Substitutions in a nanobody designed against a LytTr DNA-binding region

The target is the LytTr DNA-binding region from Eubacteriales.

Target sequence: MPQEVILITRENRKTVLHTTKQRLETTETLNDIEKRLTGSSFFRSHRGYIVNLSLIKEIYPWGKKGYQVTFSGTKETALLTNEKFKELEKRLLYPETN

Starting nanobody, numbered sequentially along the chain: QVQLVESGGGLVQAGDSLRLSCAASGRTRSIHIMGWFRQALGKEREFVAVISESGSRTYYTDSVKGRFTISRDNAKNTVYLQMNSLKPEDTAVYYCARLAIKSSGRFYKESSYDYWGQGTQVTVSS

In silico complex, binder last:
Amino acid sequence: MPQEVILITRENRKTVLHTTKQRLETTETLNDIEKRLTGSSFFRSHRGYIVNLSLIKEIYPWGKKGYQVTFSGTKETALLTNEKFKELEKRLLYPETN
Amino acid sequence: QVQLVESGGGLVQAGDSLRLSCAASGRTRSIHIMGWFRQALGKEREFVAVISESGSRTYYTDSVKGRFTISRDNAKNTVYLQMNSLKPEDTAVYYCARLAIKSSGRFYKESSYDYWGQGTQVTVSS
Repeated sequence: MPQEVILITRENRKTVLHTTKQRLETTETLNDIEKRLTGSSFFRSHRGYIVNLSLIKEIYPWGKKGYQVTFSGTKETALLTNEKFKELEKRLLYPETN
Repeated sequence: QVQLVESGGGLVQAGDSLRLSCAASGRTRSIHIMGWFRQALGKEREFVAVISESGSRTYYTDSVKGRFTISRDNAKNTVYLQMNSLKPEDTAVYYCARLAIKSSGRFYKESSYDYWGQGTQVTVSS
């Protein structure tokens, strides 16, 4: 079965990639990884998270300042800020041409 | 998972109003960007309206602008379609649907929606 990256986060000064099959670590920063993922299904949801939009299961309101993101294929969750949620919603609802 | 149930359809005369409701159940606290589609006999299902989670953004197909209003009450997990000045050409089965969170779809395409209700019939006689 193909391995897919579900979300990417920071833990103990390391970047952790959670995949459908395993957990991988790297010393690269989330900023560095984000640049390499431009034009993909990945989205910087929070300063501490990059999420794979194609594997999102649900998005829930979480307190007053953001959202929790759940995924198919893992129990790990991510955060999504109010600002990034507005960006995502605008992308989904905005006509591509004006 | 999400279940969507439309209600409020019926038989009315041209010029009348109807209000459709779409109740969402299942994981009720998740976000929903919601749309209405309709399908007349012998035609393809067509986009009618879409509403953002907060209700702050709405879009309508041209043939219903000024007559139909999409709205929502998130405390009730319900989306509404107020249909005023109904015309015989508005006769159709009306469906509510949830826009998929995935990044590739356009909101006016039915393929962009991942959950659908079973529909409610609206019939407008002349």

All structures and outcomes here are computed predictions, and none has been tested experimentally.

The first mutant changes the binder's K to M at position 102, in CDR3, where lysine grazes target L53, S54, I56 and L92. The bottom line is poorer predicted binding than the starting design, which remains the baseline. Methionine packs on target S54, and binder R57 reaches target L93. These gains do not explain the decline, though the lost positive charge may matter.

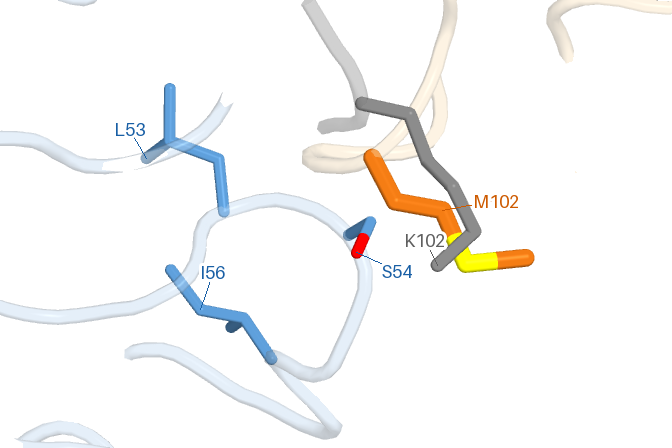
K to M at position 102 beside target L53, S54 and I56, with the old side chain gray, the new one orange and target residues blue. Throughout, dashed lines are the polar contacts of just the one model drawn; only those that persist from model to model count as bonds in the text.

The next mutant combines I to L at position 31, I to N at 33 and R to G at 106. In CDR1, I31 has no steady contact and I33 packs on target E89, L92 and L93; in CDR3, R106 forms a salt bridge with target E96. In this variant, the binder's predicted hold is far weaker. No reliable pose emerges. Placing polar asparagine against two leucines may be costly, but the substitutions are not separated.

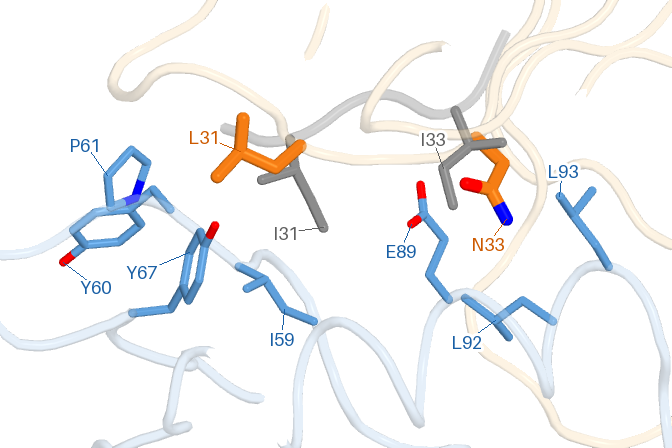
I to N at position 33 and I to L at 31, with target I59, P61, L92 and L93.

R to I at position 29 replaces a CDR1 arginine that brushes target I59, Y60 and P61. Following this substitution, the binder is expected to bind about as tightly as the baseline. Isoleucine packs on target E58 and Y60, and binder S30 meets target P61, without evident benefit. Arginine stays.

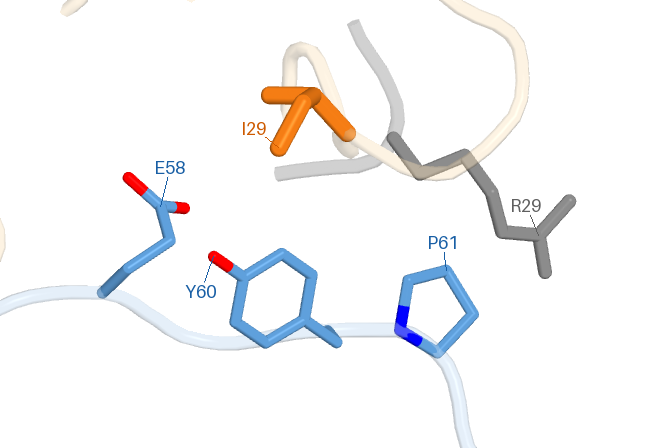
R to I at position 29, with target E58, Y60 and P61.

S to A at position 54 and Y to S at 59, both in CDR2, accompany K to Y at 102. Binder S54 grazes target E89, Y59 packs on target L93 and P95, and K102 makes only glancing contacts. Where these substitutions are made, predicted affinity slips. Alanine still grazes E89 and Y102 packs on target S54, but S59 loses steady contact. Removing the ring from a hydrophobic patch could contribute, as could losing the lysine.

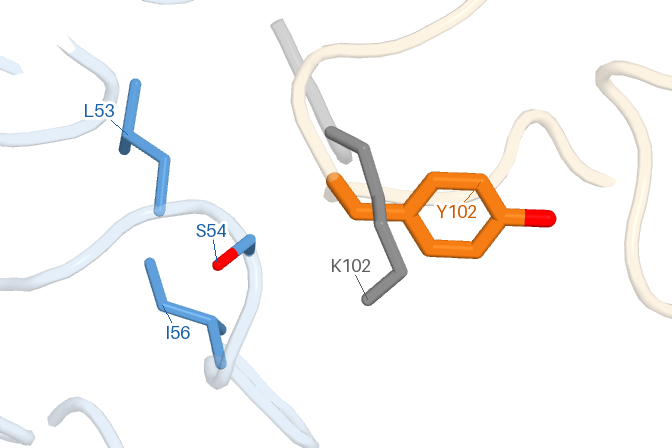
K to Y at position 102, with target L53, S54 and I56.

F to K at position 107 replaces a CDR3 ring that rests on target L93. The change seems to do little to predicted binding and is not kept. Lysine still packs on L93 and hydrogen-bonds to the backbone of target L93 and Y94, while binder Y59 loses target P95. The gains and losses may cancel.

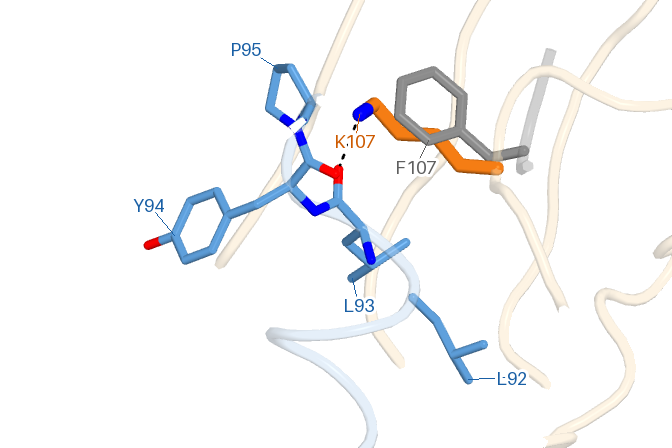
F to K at position 107, with target L92, L93, Y94 and P95.

I to L at position 31 is next combined with H to N at 32 and E to M at 53. Neither CDR1 residue has a steady contact, while E53, in CDR2, packs on target F85 and makes a backbone hydrogen bond to target E89. The net result is improved predicted binding, and this mutant becomes the baseline.

L31 forms a backbone-to-backbone hydrogen bond with I59 of a target strand and packs on target P61, Y67 and F85. M53 keeps the bond to E89 and packs on I59, F85 and E89, while N32 makes no steady contact. Binder S52 and S54 gain hydrogen bonds to E89, although binder R98 loses its salt bridge to target E58. Covering the hydrophobic patch and removing an acid near E89 are plausible reasons, but no single substitution can be credited.

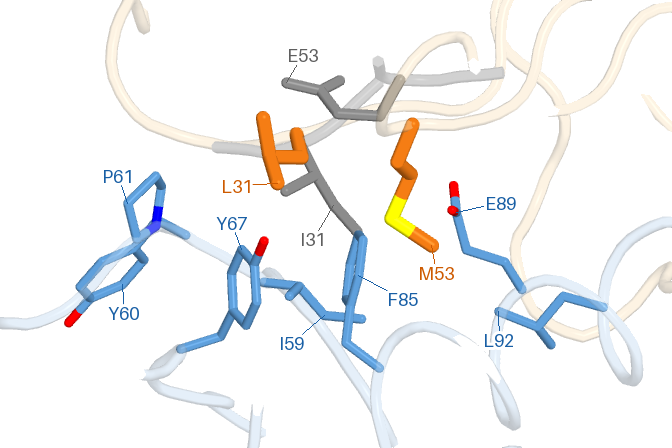
E to M at position 53 and I to L at 31, with target I59, P61, Y67, F85 and E89.

L to N at position 31 comes with I to T at 51 and S to G at 104. L31 covers the patch around target Y67, I51 in CDR2 grazes target L93, and S104 in CDR3 grazes target R91 and L92. This mutant's modelled grip is weaker. N31 only brushes target I59, losing the packing and backbone bond, while the other two positions remain marginal. A polar amide probably suits this hydrophobic patch poorly.

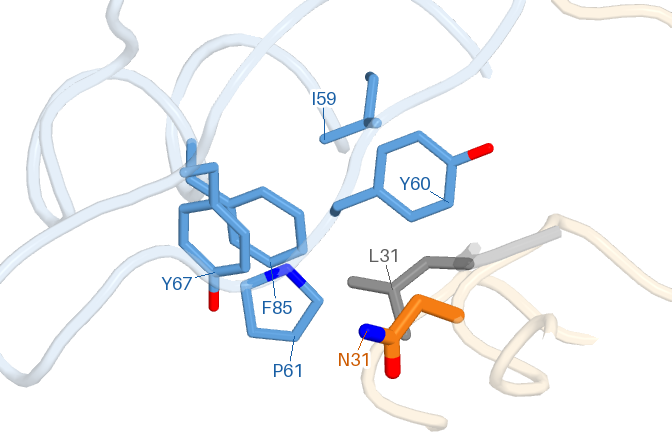
L to N at position 31, with target I59, P61, Y67 and F85.

S to W at position 54 replaces a binder serine that packs on target F85 and hydrogen-bonds to target E89. The resulting binder is expected to bind far less tightly. Tryptophan packs on and hydrogen-bonds to target Y67, but binder L31 loses target P61 and Y67, and both positions 52 and 54 lose their bonds to E89. The rigid ring appears to compete with L31 for the same surface.

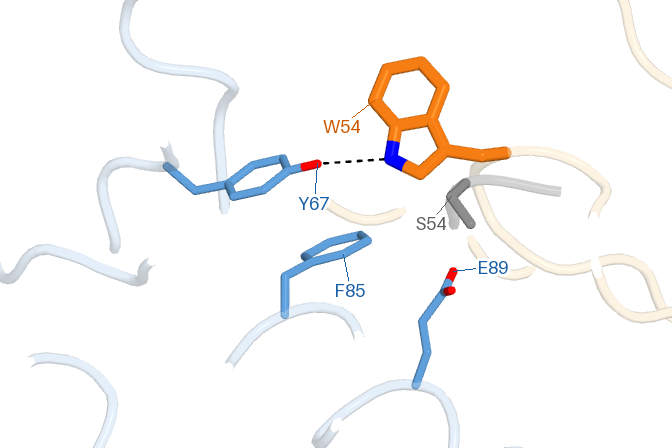
S to W at position 54, with target Y67, F85 and E89.

Another mutant carries S to D at position 54, Y to I at 59 and Y to F at 108. Binder S54 bonds to target E89, Y59 packs on target L93, Y94 and P95, and Y108 in CDR3 grazes target E96. With these substitutions, predicted affinity falls sharply. The pose shifts, D54 lies close to E89, binder I59 retains only Y94, and F108 has no steady contact. Repulsion between the two acids is a likely contributor, alongside the reduced packing.

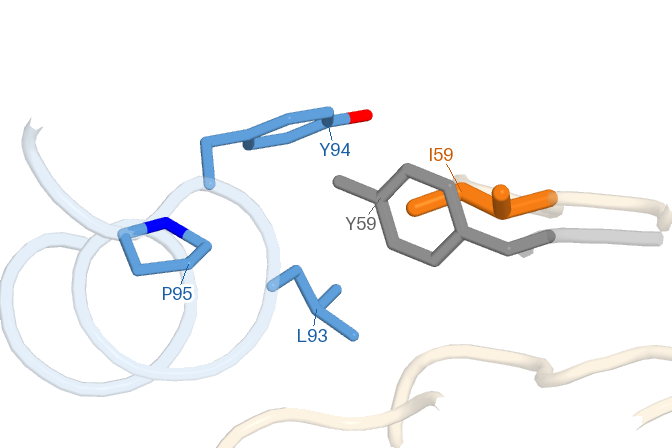
Y to I at position 59, with target L93, Y94 and P95.

G to R at position 105 adds a side chain where CDR3 only skims target L92, Y94 and E96. The change seems to help predicted binding and joins the baseline. Arginine hydrogen-bonds to the Y94 backbone and packs on Y94 and E96, and binder R98 regains its salt bridge to target E58. A long, positive side chain probably suits this acidic end of the target, reaching surface that glycine cannot.

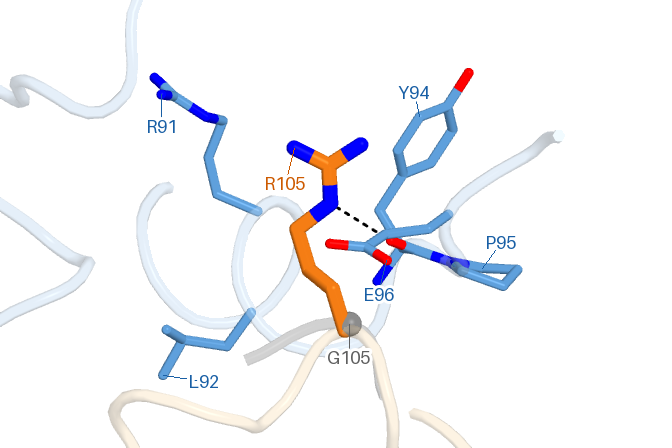
G to R at position 105, with the old binder laid onto the new pose, beside target L92, Y94 and E96.

R to K at position 106 alters the residue that packs on target E96 and forms a salt bridge with it. On balance, predicted binding is essentially unaffected, and arginine stays. Lysine has no steady contact, so this salt bridge looks dispensable, at least with the charge retained and R105 nearby.

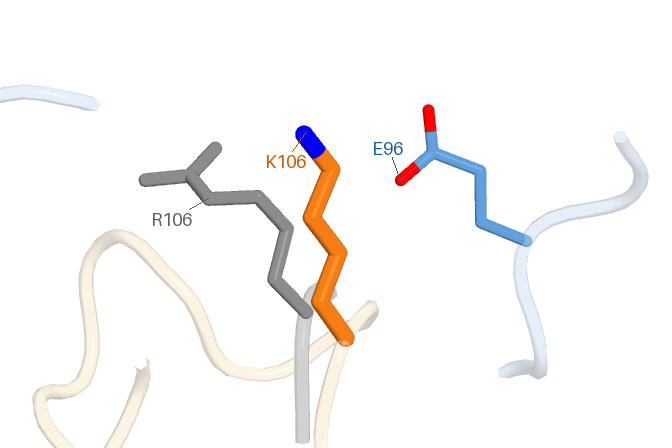
R to K at position 106, with target E96.

L to F at position 31 is combined with R to E at 106 and F to V at 107. L31 lies on target P61, Y67 and F85, R106 pairs with target E96, and F107 packs on target L93 and P95. In this variant, the computed hold is much weaker. F31 keeps leucine's contacts and adds packing on target I59, but E106 has no steady contact and V107 loses L93. The charge reversal near E96 or the shorter valine may be responsible, though crowding by F31 is not excluded.

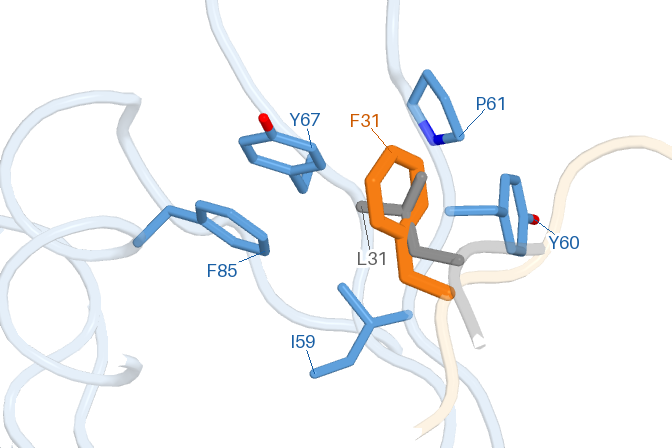
L to F at position 31, with target I59, P61, Y67 and F85.

S to R at position 52 replaces a CDR2 serine that hydrogen-bonds to target E89. Following this substitution, the binder is predicted to bind far less tightly. Arginine bonds to the E89 backbone and forms no salt bridge. CDR1 contacts also rearrange, with binder S30 leaving target E58 and Y60 for I59. The site probably lacks room for so long a side chain.

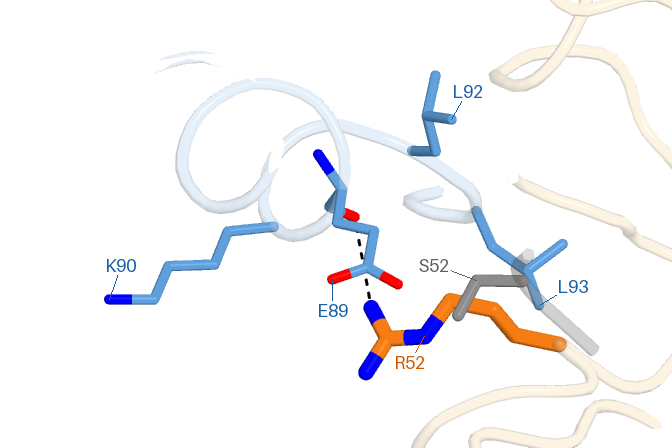
S to R at position 52, with target E89, K90, L92 and L93.

I to Y at position 33, M to N at 53 and K to S at 102 are made together. I33 packs on target L92 and L93, M53 on target I59, F85 and E89, and K102 on target S54. Here predicted affinity drops steeply. Y33 keeps both leucines and bonds to the E89 backbone, and S102 keeps its contact. N53, however, only grazes E89, and binder L31 loses its backbone bond to I59. Lost methionine packing is a plausible cause, although the other substitutions may contribute.

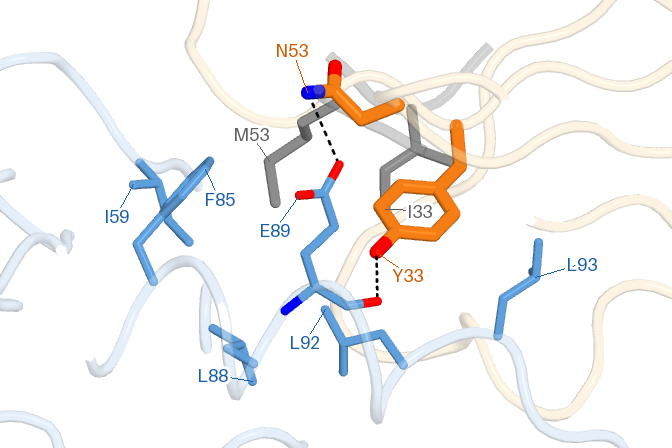
I to Y at position 33 and M to N at 53, with target I59, F85, E89, L92 and L93.

R to E at position 29 accompanies S to R at 54 and F to M at 107. R29 packs on target Y60, binder S54 bonds to target E89, and F107 rests on target L93 and P95. The combination seems to make little difference to predicted binding and is not kept. E29 retains Y60, R54 packs on target F85, K86 and E89 while keeping the backbone bond, and M107 adds target Y94. Binder I33 loses both target leucines, perhaps offsetting these gains. Position 54 can evidently hold a large residue in this setting, possibly because arginine is flexible and positive.

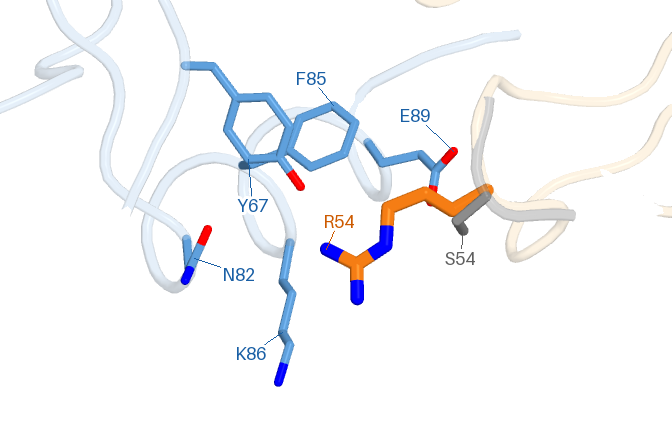
S to R at position 54, with target Y67, F85, K86 and E89.

F to Y at position 107 adds a hydroxyl to the ring lying on target L93 and P95. Overall, predicted binding is about the same, and phenylalanine stays. Tyrosine retains L93, while binder Y59 and R105 lose hydrogen bonds to the target backbone. The hydroxyl appears to offer no advantage.

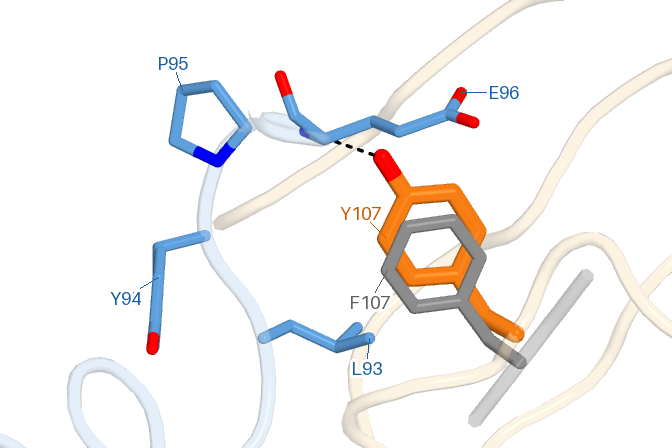
F to Y at position 107, with target L93, Y94, P95 and E96.

S to N at position 56 replaces another CDR2 serine that hydrogen-bonds to target E89. This mutant's predicted hold is roughly unchanged, and the baseline stands. Asparagine makes no steady contact, suggesting that this bond is expendable when neighbouring serines also engage E89.

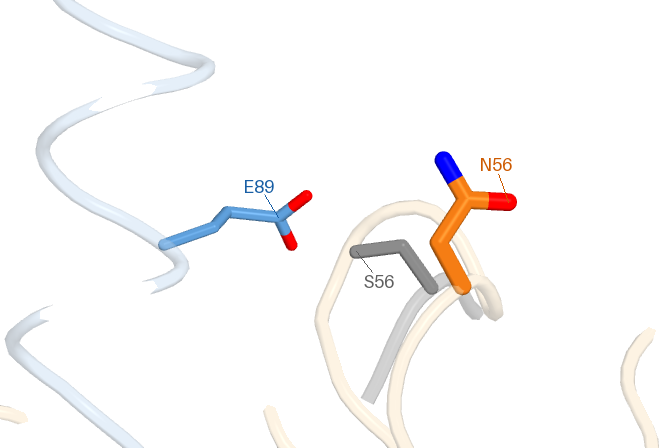
S to N at position 56, with target E89.

I to L at position 51 comes with K to H at 102 and S to T at 104. I51 grazes target L93, K102 packs on target S54, and S104 packs on target L92 and bonds to its backbone. With these substitutions, the binder is expected to bind much less tightly. All three positions keep their contacts, but binder R98 and I101 lose target E58, and binder S56 loses target E89. The local contacts do not explain the size of the decline, although lysine 102 is again absent.

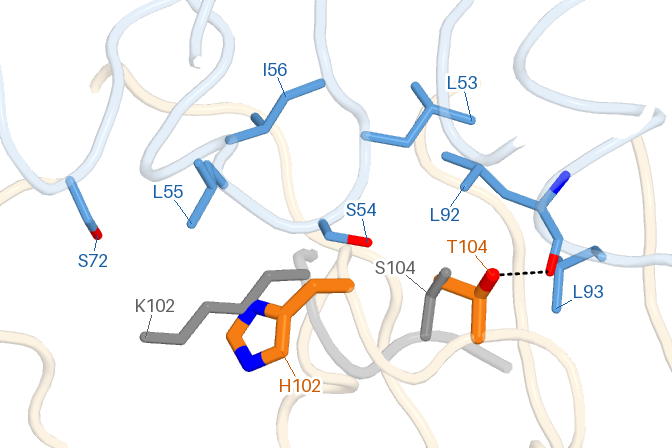
K to H at position 102 and S to T at 104, with target S54, I56, L92 and L93.

The best design carries I to L at position 31, H to N at 32, E to M at 53 and G to R at 105. Its predicted binding is far better than that of the starting design, with moderate confidence in the modelled interface.

Final sequence: QVQLVESGGGLVQAGDSLRLSCAASGRTRSLNIMGWFRQALGKEREFVAVISMSGSRTYYTDSVKGRFTISRDNAKNTVYLQMNSLKPEDTAVYYCARLAIKSSRRFYKESSYDYWGQGTQVTVSS

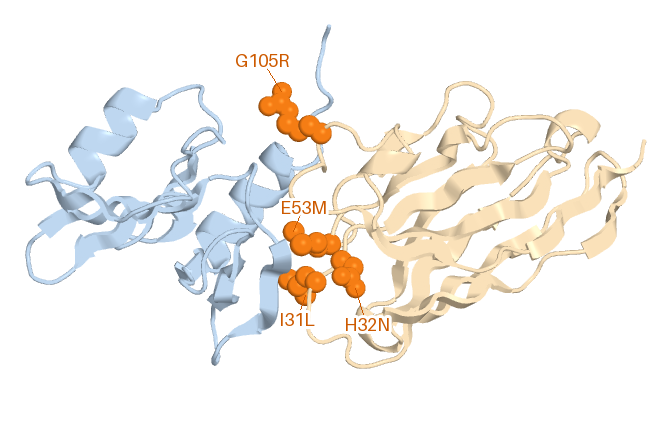
The final complex, with the target pale blue, the binder pale orange and side chains that differ from the start as orange spheres.

Against this target, the predictions favor hydrophobic side chains on two patches. Binder L31 and M53 cover target I59, P61, Y67 and F85, with L31 also bonding to the strand backbone, while binder I33, V50, Y59 and F107 cover target L92, L93 and P95. Around target E89, they favor small hydrogen-bonding residues, most clearly serine at binder position 52. They also favor positive residues near the other target acids, with R105 beside E96 and R98 paired with E58. Lysine at 102 is worth keeping, since every mutant lacking it fares worse. Binder positions 29, 56 and 107 tolerate some variation.

The predictions argue against arginine at binder position 52, tryptophan at 54 and methionine at 102. Less certainly, because the evidence comes from combined substitutions, they disfavor asparagine at 31, 33 or 53, smaller residues at 59, and acids at 54 or 106. Added contacts alone do not reliably improve predicted binding, particularly when existing ones are displaced.